# Fitting a minibinder to a GNAT acetyltransferase

A binder at this site had to reconcile several kinds of chemistry: a strand with backbone groups available for hydrogen bonding, exposed hydrophobic side chains, and acidic residues close to an arginine. The target was a GNAT family N-acetyltransferase from an uncultured Faecalibaculum species.

Target sequence: MKNSEHFRYRMWKQSDAWSLYRLSQDKGLAFSCDWKPHGSPMQSLEMIGSKLQNSLCRVILNMKGEAVGSVEICLPDKEITLWLTSRYAEKAACREILQSAVSFAAEEMDLDALWIGVDENSQSHRKLLEACGFQAHHWILREDIDNQEFRRIILFKKSWTDAEVSCSINEPQVS

Starting design, a 64-residue minibinder: MDEEIEIRYPNGIYVRSSEKLSPSVERAIEKILEENKGKDLSIRVRKRERKNYTIIEIEVEELR

Modelled complex:
């Protein structure tokens, strides 16, 4: 995933365990994922080794090299999971990161679409996804682990279509 | 074939699932049907693995 204006991206490393532990204590912005604080740095280390060290998951770093979140493209579902610490949980940062993830999916993974989910009660997050070029597609019910009820999740989609590509005829003929 | 079973509900609604429906899933489906009376629906029950847990999702699509 290519660096963007305000963020850098790399694979998670086991040396990030302390940073992940600290980040897990900050209930920030989350799309398509549940956020729970980690009980110890050892739990964070285990999560890095078992879940986060894969080719499709990236730690998000600010310009000072500090970890501020995580982004992953989940296959085969083509669903983005995104988490950001509260300091960076704002429209411009999310837009930048989502645009970088879309570019990676389109250019490096040869995907035709990406999905991202938001709880229906999160109006500001829905508007944020729309501003990033995602469109509400359909809804699902997702299990609420805490009370054995289902919550409605709105799945948003951004797709790459031949119509967008075919509109770019920029080669004048020289004769 | 080995991933899904098909369960028929009243009014011609079909539910596809990778496993037998639990009572909580059945209640959720009944609520969906009540909220969407008169619509043709395709309903699929899925298990998804997330980083630390598995969740049940009910995917609903209106058929035209």
């Amino acid at each position: 995933m290519k660096n963007s204006e305000h963020f850098r991206y790399r694979m998670w490393k086991q040396s990030d365990a302390w940073s992940l532990y600290r980040l897990s204590q900050d209930k920030g912005l989350a799309f398509s994922c549940d956020w729970k604080p980690h009980g110890s740095p050892m739990q964070s280390l285990e999560m890095i080794g078992s879940k986060l060290q894969n080719s499709l998951c990236r730690v998000i770093l600010n310009m000072k090299g500090e970890a501020v979140g995580s982004v992953e493209i989940c296959l085969p579902d083509k669903e983005i999971t995104l988490w950001l610490t509260s300091r960076y949980a704002e429209k411009a940062a999310c837009r930048e990161i989502l645009q970088s993830a879309v570019s990676f999916a389109a250019e490096e993974m040869d995907l035709d679409a990406l999905w991202i989910g938001v709880d229906e009660n999160s109006q500001s997050h829905r508007k944020l996804l729309e501003a990033c070029g995602f469109q509400a597609h359909h809804w699902i019910l997702r299990e609420d682990i805490d009370n054995q009820e289902f919550r409605r999740i709105i799945l948003f989609k951004k797709s790459w279509t031949d119509a967008e590509v075919s509109c770019s005829i920029n080669e004048p003929q020289v004769s | 074939m080995d991933e899904e079973i098909e369960i028929r509900y009243p009014n011609g609604i079909y539910v596809r699932s990778s496993e037998k429906l639990s009572p909580s899933v059945e209640r959720a489906i009944e609520k969906i049907l009540e909220e969407n009376k008169g619509k043709d629906l395709s309903i699929r029950v899925r298990k998804r693995e997330r980083k630390n847990y598995t969740i049940i999702e009910i995917e609903v699509e209106e058929l035209r």

The binder's fourth strand paired with the target's backbone at Leu141 and Glu143, while its first helix covered the target's Leu141 and Phe150. Each variant was built on, and compared with, the best design so far, called the reference. All structures and binding outcomes described here were computed, not measured.

## 1. Position 57

The first variant put lysine in place of Glu57, a fourth-strand residue that lay against the target's Ile140 and formed a salt bridge with its Arg142. It ranked lower than the starting design. No reliable bound structure emerged, but facing an arginine with another positive charge probably turned attraction into repulsion.

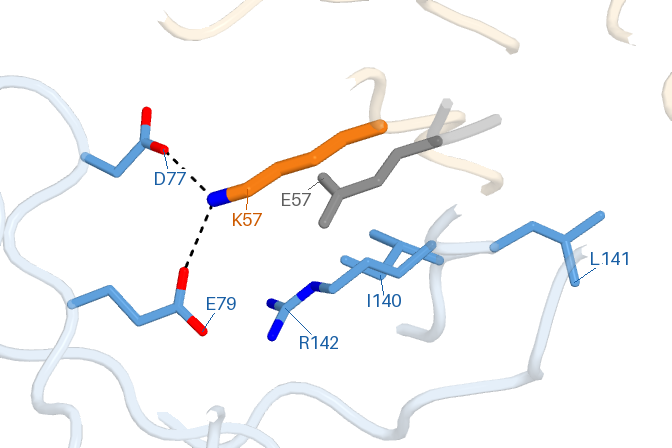
Lysine in place of Glu57 near the target's Glu79, Ile140 and Arg142, with the old side chain gray, the new one orange and target residues blue. Throughout, dashed lines are the polar contacts of just the one model drawn; the text goes by what most predictions agree on, which may be fewer bonds.

## 2. Positions 51 and 56

Alanine went in place of Lys51, a loop residue without a lasting target contact, and threonine in place of Ile56, which paired with the backbone of the target's Glu143 and touched its Phe150. This variant was predicted to bind more tightly and became the reference.

Ala51 made a backbone hydrogen bond to the target's Glu72, and Thr56 kept the strand pairing while adding a hydrogen bond to Glu143. The binder's Glu49 also gained a salt bridge with the target's Lys51. These polar contacts may have helped, though neither substitution could be credited alone.

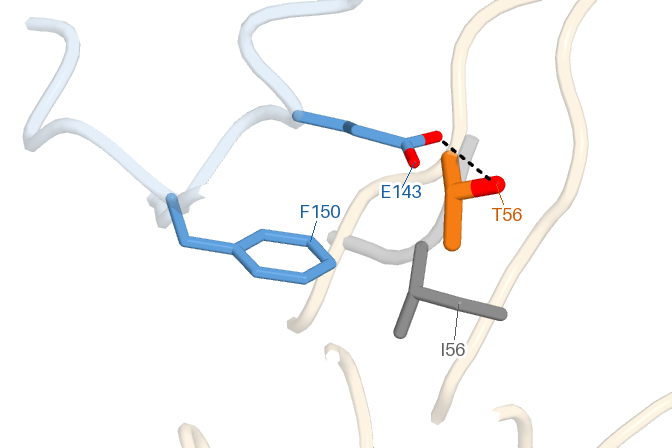
Threonine in place of Ile56, with the target's Glu143 and Phe150.

## 3. Position 28

Serine was tried in place of Ala28, where the first helix rested on the target's Phe150. The substitution was expected to reduce affinity. Serine only grazed the target's Leu141 and Phe150, and a short polar side chain was probably a poor cover for them.

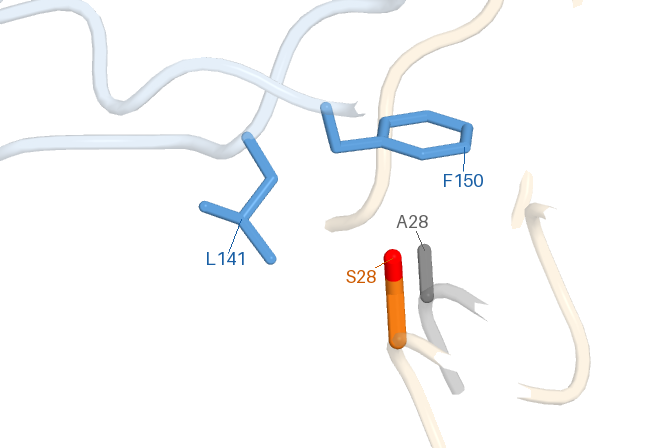
Serine in place of Ala28, with the target's Leu141 and Phe150.

## 4. Position 24

Tryptophan in place of Ser24 enlarged a helix residue that touched the target's Gln148. The variant ranked worse. The ring reached the target's Glu149 and Phe150 too, but the binder's Arg50 lost contact with the target's Cys74. The added bulk may have shifted how the binder sat.

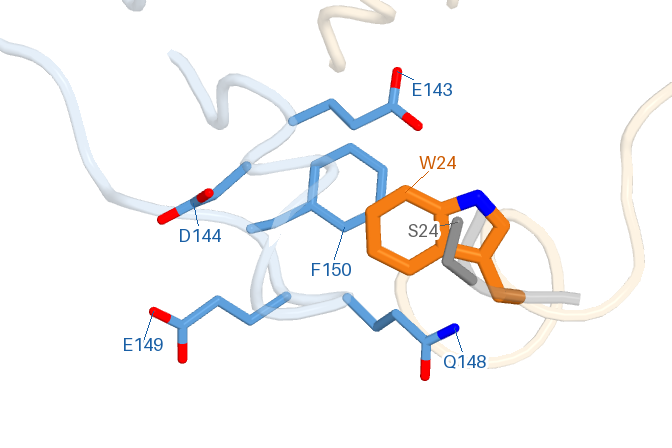
Tryptophan in place of Ser24, with the target's Gln148, Glu149 and Phe150.

## 5. Positions 50 and 59

This variant had serine in place of Arg50 and phenylalanine in place of Glu59. The third-strand arginine had touched the target's Cys74 and Thr81 and formed salt bridges with its Asp77 and Glu79, while the fourth-strand glutamate had only brushed its Ile140. Together the substitutions were predicted to be tolerated, with no gain, and were not kept.

Ser50 made little contact, and Phe59 settled against Ile140. The binder's Arg46 and Arg48 picked up salt bridges to Asp77 and Glu79, respectively, perhaps compensating for the missing arginine.

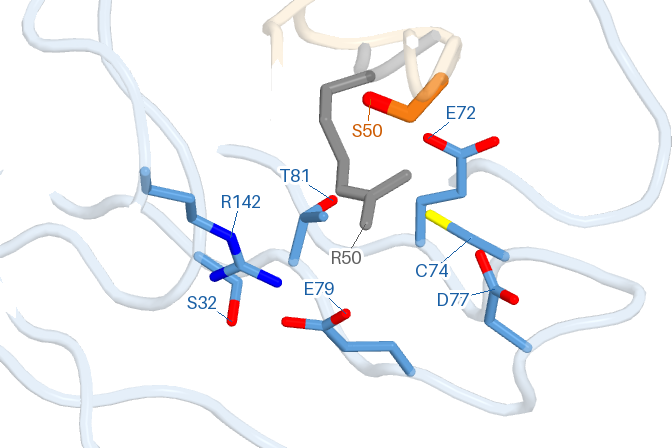
Serine in place of Arg50, with the target's Cys74, Asp77, Glu79 and Thr81.

## 6. Position 24

Next came tyrosine in place of Ser24, the helix residue beside the target's Gln148. Weaker binding was predicted. Tyrosine touched the target's Glu143, Gln148, Glu149 and Phe150 and hydrogen-bonded to the Glu149 backbone, but the binder's Val25 lost its hold on Phe150. As with tryptophan, a large ring seemed to disturb existing packing.

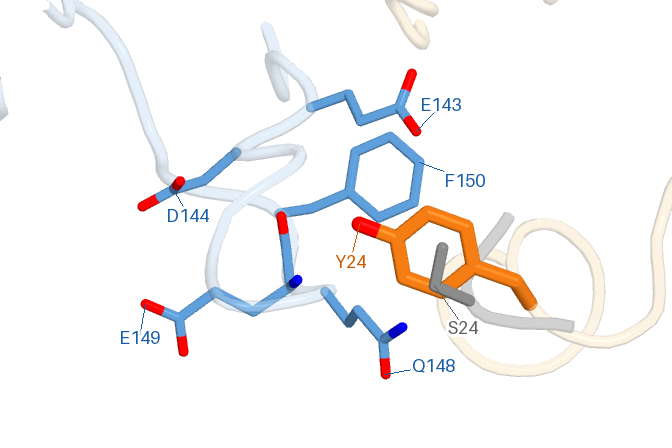
Tyrosine in place of Ser24, with the target's Glu143, Gln148, Glu149 and Phe150.

## 7. Position 25

Proline was put in place of Val25, a helix residue lying on the target's Phe150. The variant ranked far lower, and its position on the target could not be modelled with confidence. Proline lacks a backbone NH and restricts the chain, so it may have distorted the helix as well as removing valine's contact.

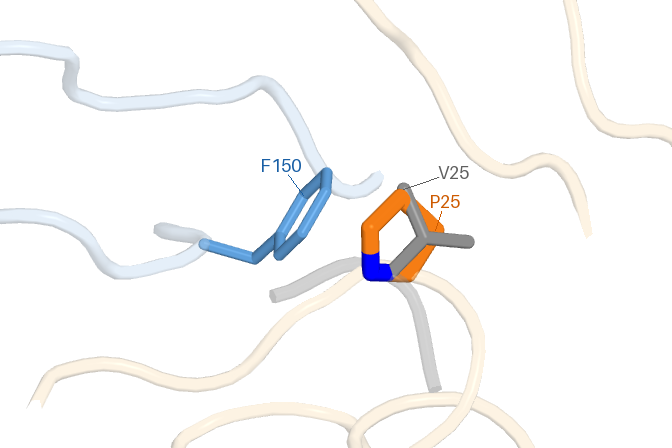
Proline in place of Val25, with the target's Phe150.

## 8. Position 57

Tyrosine in place of Glu57 removed a charge that paired with the target's Arg142 but also sat near its acidic Glu79. This was predicted to be damaging. Tyrosine still lay against the target's Ile140 and Arg142, and it hydrogen-bonded to Glu79 and the backbone of the target's Ser32. Both substitutions here sacrificed the salt bridge, suggesting that the negative charge mattered.

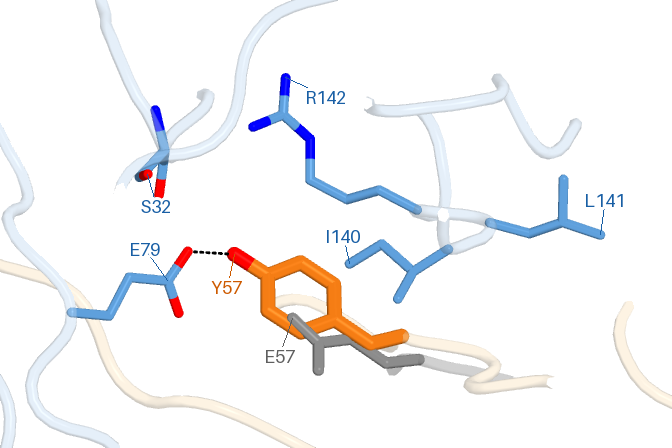
Tyrosine in place of Glu57, with the target's Ser32, Glu79, Ile140 and Arg142.

## 9. Position 52

In the loop between the third and fourth strands, phenylalanine went in place of Asn52, which touched only the target's Met47. The substitution was expected to enhance affinity, and the variant became the reference.

The ring nestled among the target's Cys33, Trp35, Met47, Leu52, Cys57, Ser70 and Trp83. Filling this largely hydrophobic pocket, which suited a small polar amide poorly, was the likely benefit. Elsewhere, the target's Glu143 lost its extra hydrogen bond with Thr56 and gained one with the binder's Ser24.

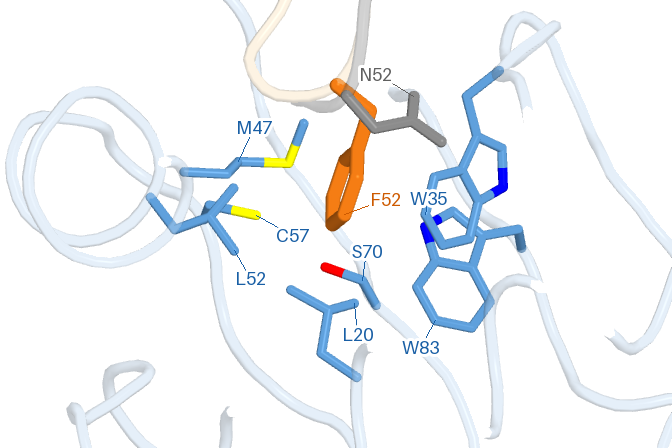
Phenylalanine in place of Asn52, with the target's Trp35, Met47, Leu52 and Trp83.

## 10. Position 53

Glycine in place of Tyr53 removed a fourth-strand ring that lay along the target's Ser32 to Trp35 and hydrogen-bonded to the backbone there. The ranking hardly moved, so the reference stayed. Glycine made no persistent contact, while Phe52 additionally reached the target's Leu20. Tyrosine's many contacts apparently contributed little on balance.

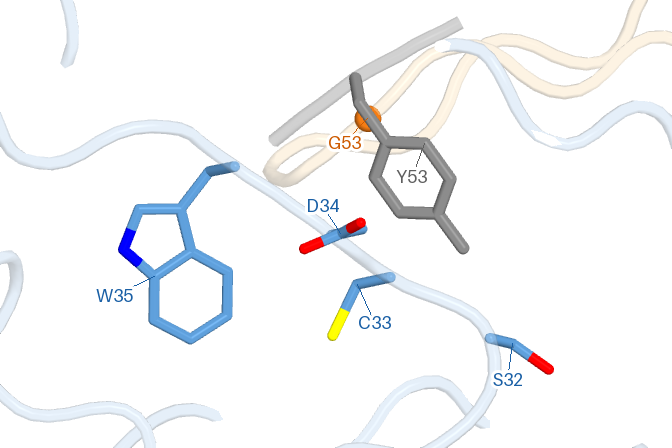
Glycine in place of Tyr53, with the target's Ser32, Cys33, Asp34 and Trp35.

## 11. Positions 53 and 58

Serine in place of Tyr53, beside that same target loop, was combined with tryptophan in place of Ile58. This fourth-strand isoleucine paired with the backbone of the target's Leu141 and packed against both Leu141 and Phe150. The variant was predicted to bind much more weakly.

Ser53 scarcely reached the target's Asp34 and Trp35, and Trp58 kept only the Phe150 contact, losing the backbone pairing. Since glycine had been tolerated at 53, tryptophan was the likelier cause, although it was not tested alone.

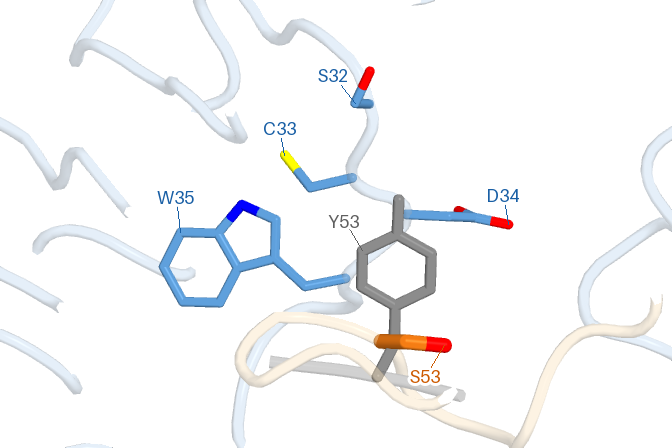
Serine in place of Tyr53, with the target's Ser32, Cys33, Asp34 and Trp35.

## 12. Positions 24 and 50

Histidine went in place of Ser24, which contacted the target's Glu143 and Gln148, and glutamine in place of Arg50, a salt-bridge partner of its Asp77 and Glu79. The pair ranked worse.

His24 kept serine's contacts and added the target's Phe150, whereas Gln50 retained only its Thr81. The binder's Tyr53 also lost backbone hydrogen bonds to the target. Another ring at 24, the lost charge at 50, or both could have been responsible.

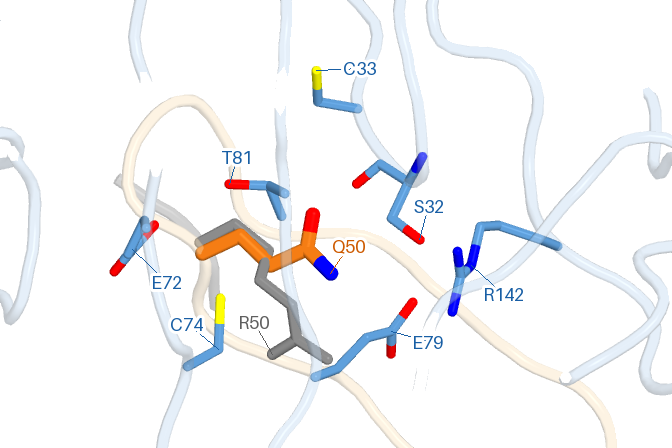
Glutamine in place of Arg50, with the target's Cys74, Glu79 and Thr81.

## 13. Position 58

Tyrosine in place of Ile58 brought a ring to the strand position facing the target's Leu141 and Phe150. A large drop in affinity was predicted. The contacts did not readily explain it, since tyrosine preserved the pairing and packing and added a hydrogen bond to the target's Glu143. Taken with the tryptophan variant, the result hinted that an aromatic ring was too bulky here.

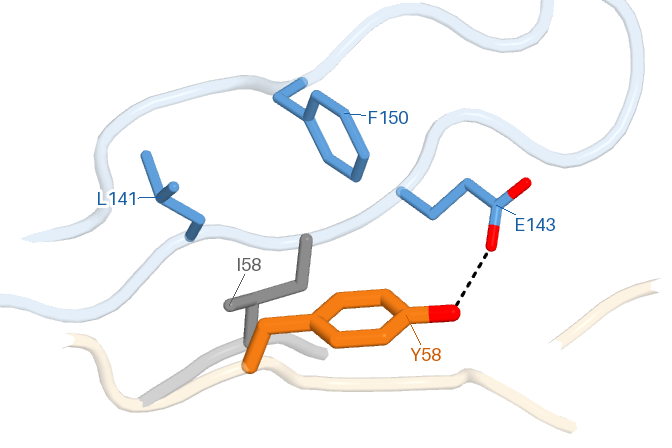
Tyrosine in place of Ile58, with the target's Leu141, Glu143 and Phe150.

## 14. Position 28

Glutamate was tried in place of Ala28, the helix residue resting on the target's Phe150. It was predicted to be advantageous, and the variant became the reference. Glu28 lay against both Leu141 and Phe150 of the target without forming a salt bridge. Its methylene groups probably supplied packing that the shorter alanine and serine could not.

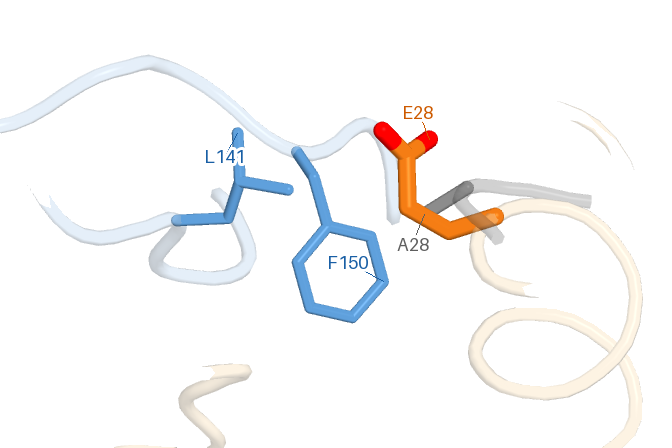
Glutamate in place of Ala28, with the target's Leu141 and Phe150.

## 15. Position 59

Arginine in place of Glu59 reversed the charge of a strand residue touching the target's Ile140. Predicted binding was essentially unchanged, and the substitution was left behind. Arginine kept that contact and added the target's His138, suggesting that charge mattered little here.

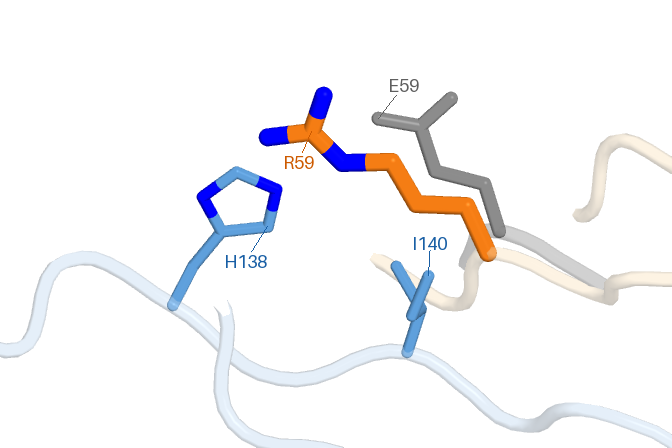
Arginine in place of Glu59, with the target's His138 and Ile140.

## 16. Position 48

On the third strand, lysine went in place of Arg48, which formed a salt bridge with the target's Asp77. The variant ranked level with the reference and did not replace it. Lysine preserved the bridge, despite lying near the target's Arg142, so either positive side chain seemed adequate.

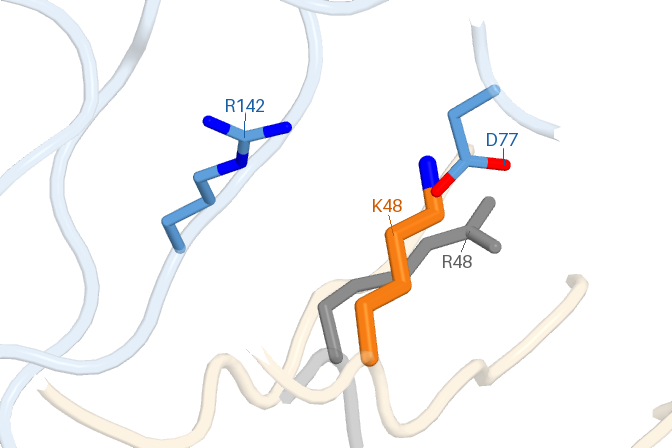
Lysine in place of Arg48, with the target's Asp77 and Arg142.

## 17. Positions 56 and 58

This variant put lysine in place of Thr56 and valine in place of Ile58. The old residues paired with the target's backbone at Glu143 and Leu141, respectively, and both touched its Phe150. The combination ranked lower.

The pairing survived and Val58 kept isoleucine's contacts, but Lys56 traded Phe150 for a salt bridge with Glu143. The binder's Phe52 also lost touch with the target's Trp12 and Trp35. Poorer packing may have outweighed the new bridge, though the two substitutions were not separated.

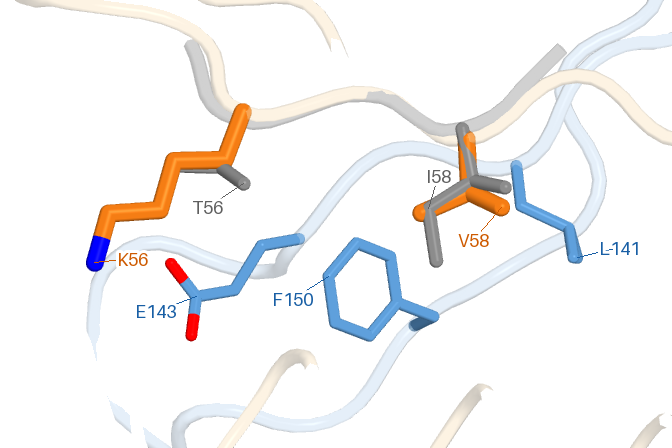
Lysine in place of Thr56 and valine in place of Ile58, with the target's Leu141, Glu143 and Phe150.

## What the predictions favored

The best design was variant 14, carrying Glu28, Ala51, Phe52 and Thr56. It ranked far higher than the starting design, and its interface was modelled with confidence.

Final sequence: MDEEIEIRYPNGIYVRSSEKLSPSVEREIEKILEENKGKDLSIRVRKRERAFYTITEIEVEELR

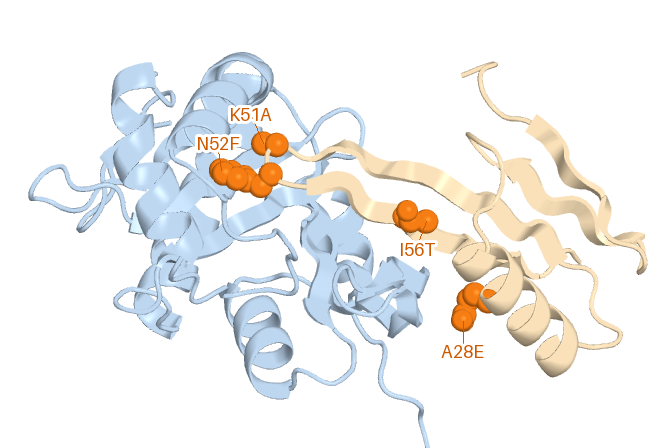
The final complex, with the target pale blue, the binder pale orange and side chains that differ from the start shown as orange spheres.

The predictions favored a binder that paired with the target's strand through positions 56 and 58 and filled the pocket around the target's Trp35, Met47 and Trp83 with phenylalanine at 52. The target's Leu141 and Phe150 were best covered by the binder's Val25, Ile32, Ile58 and a longer side chain, glutamate, at 28. An acid was preferred at 57, opposite the target's Arg142, as was a small serine at 24. Ala51 and Thr56 were supported only as a pair.

There was more freedom at binder positions 53 and 59, and either arginine or lysine served at 48. The predictions argued against large rings at 24 or 58, proline at 25, serine at 28 and giving up the negative charge at 57, even when a substitution brought extra contacts.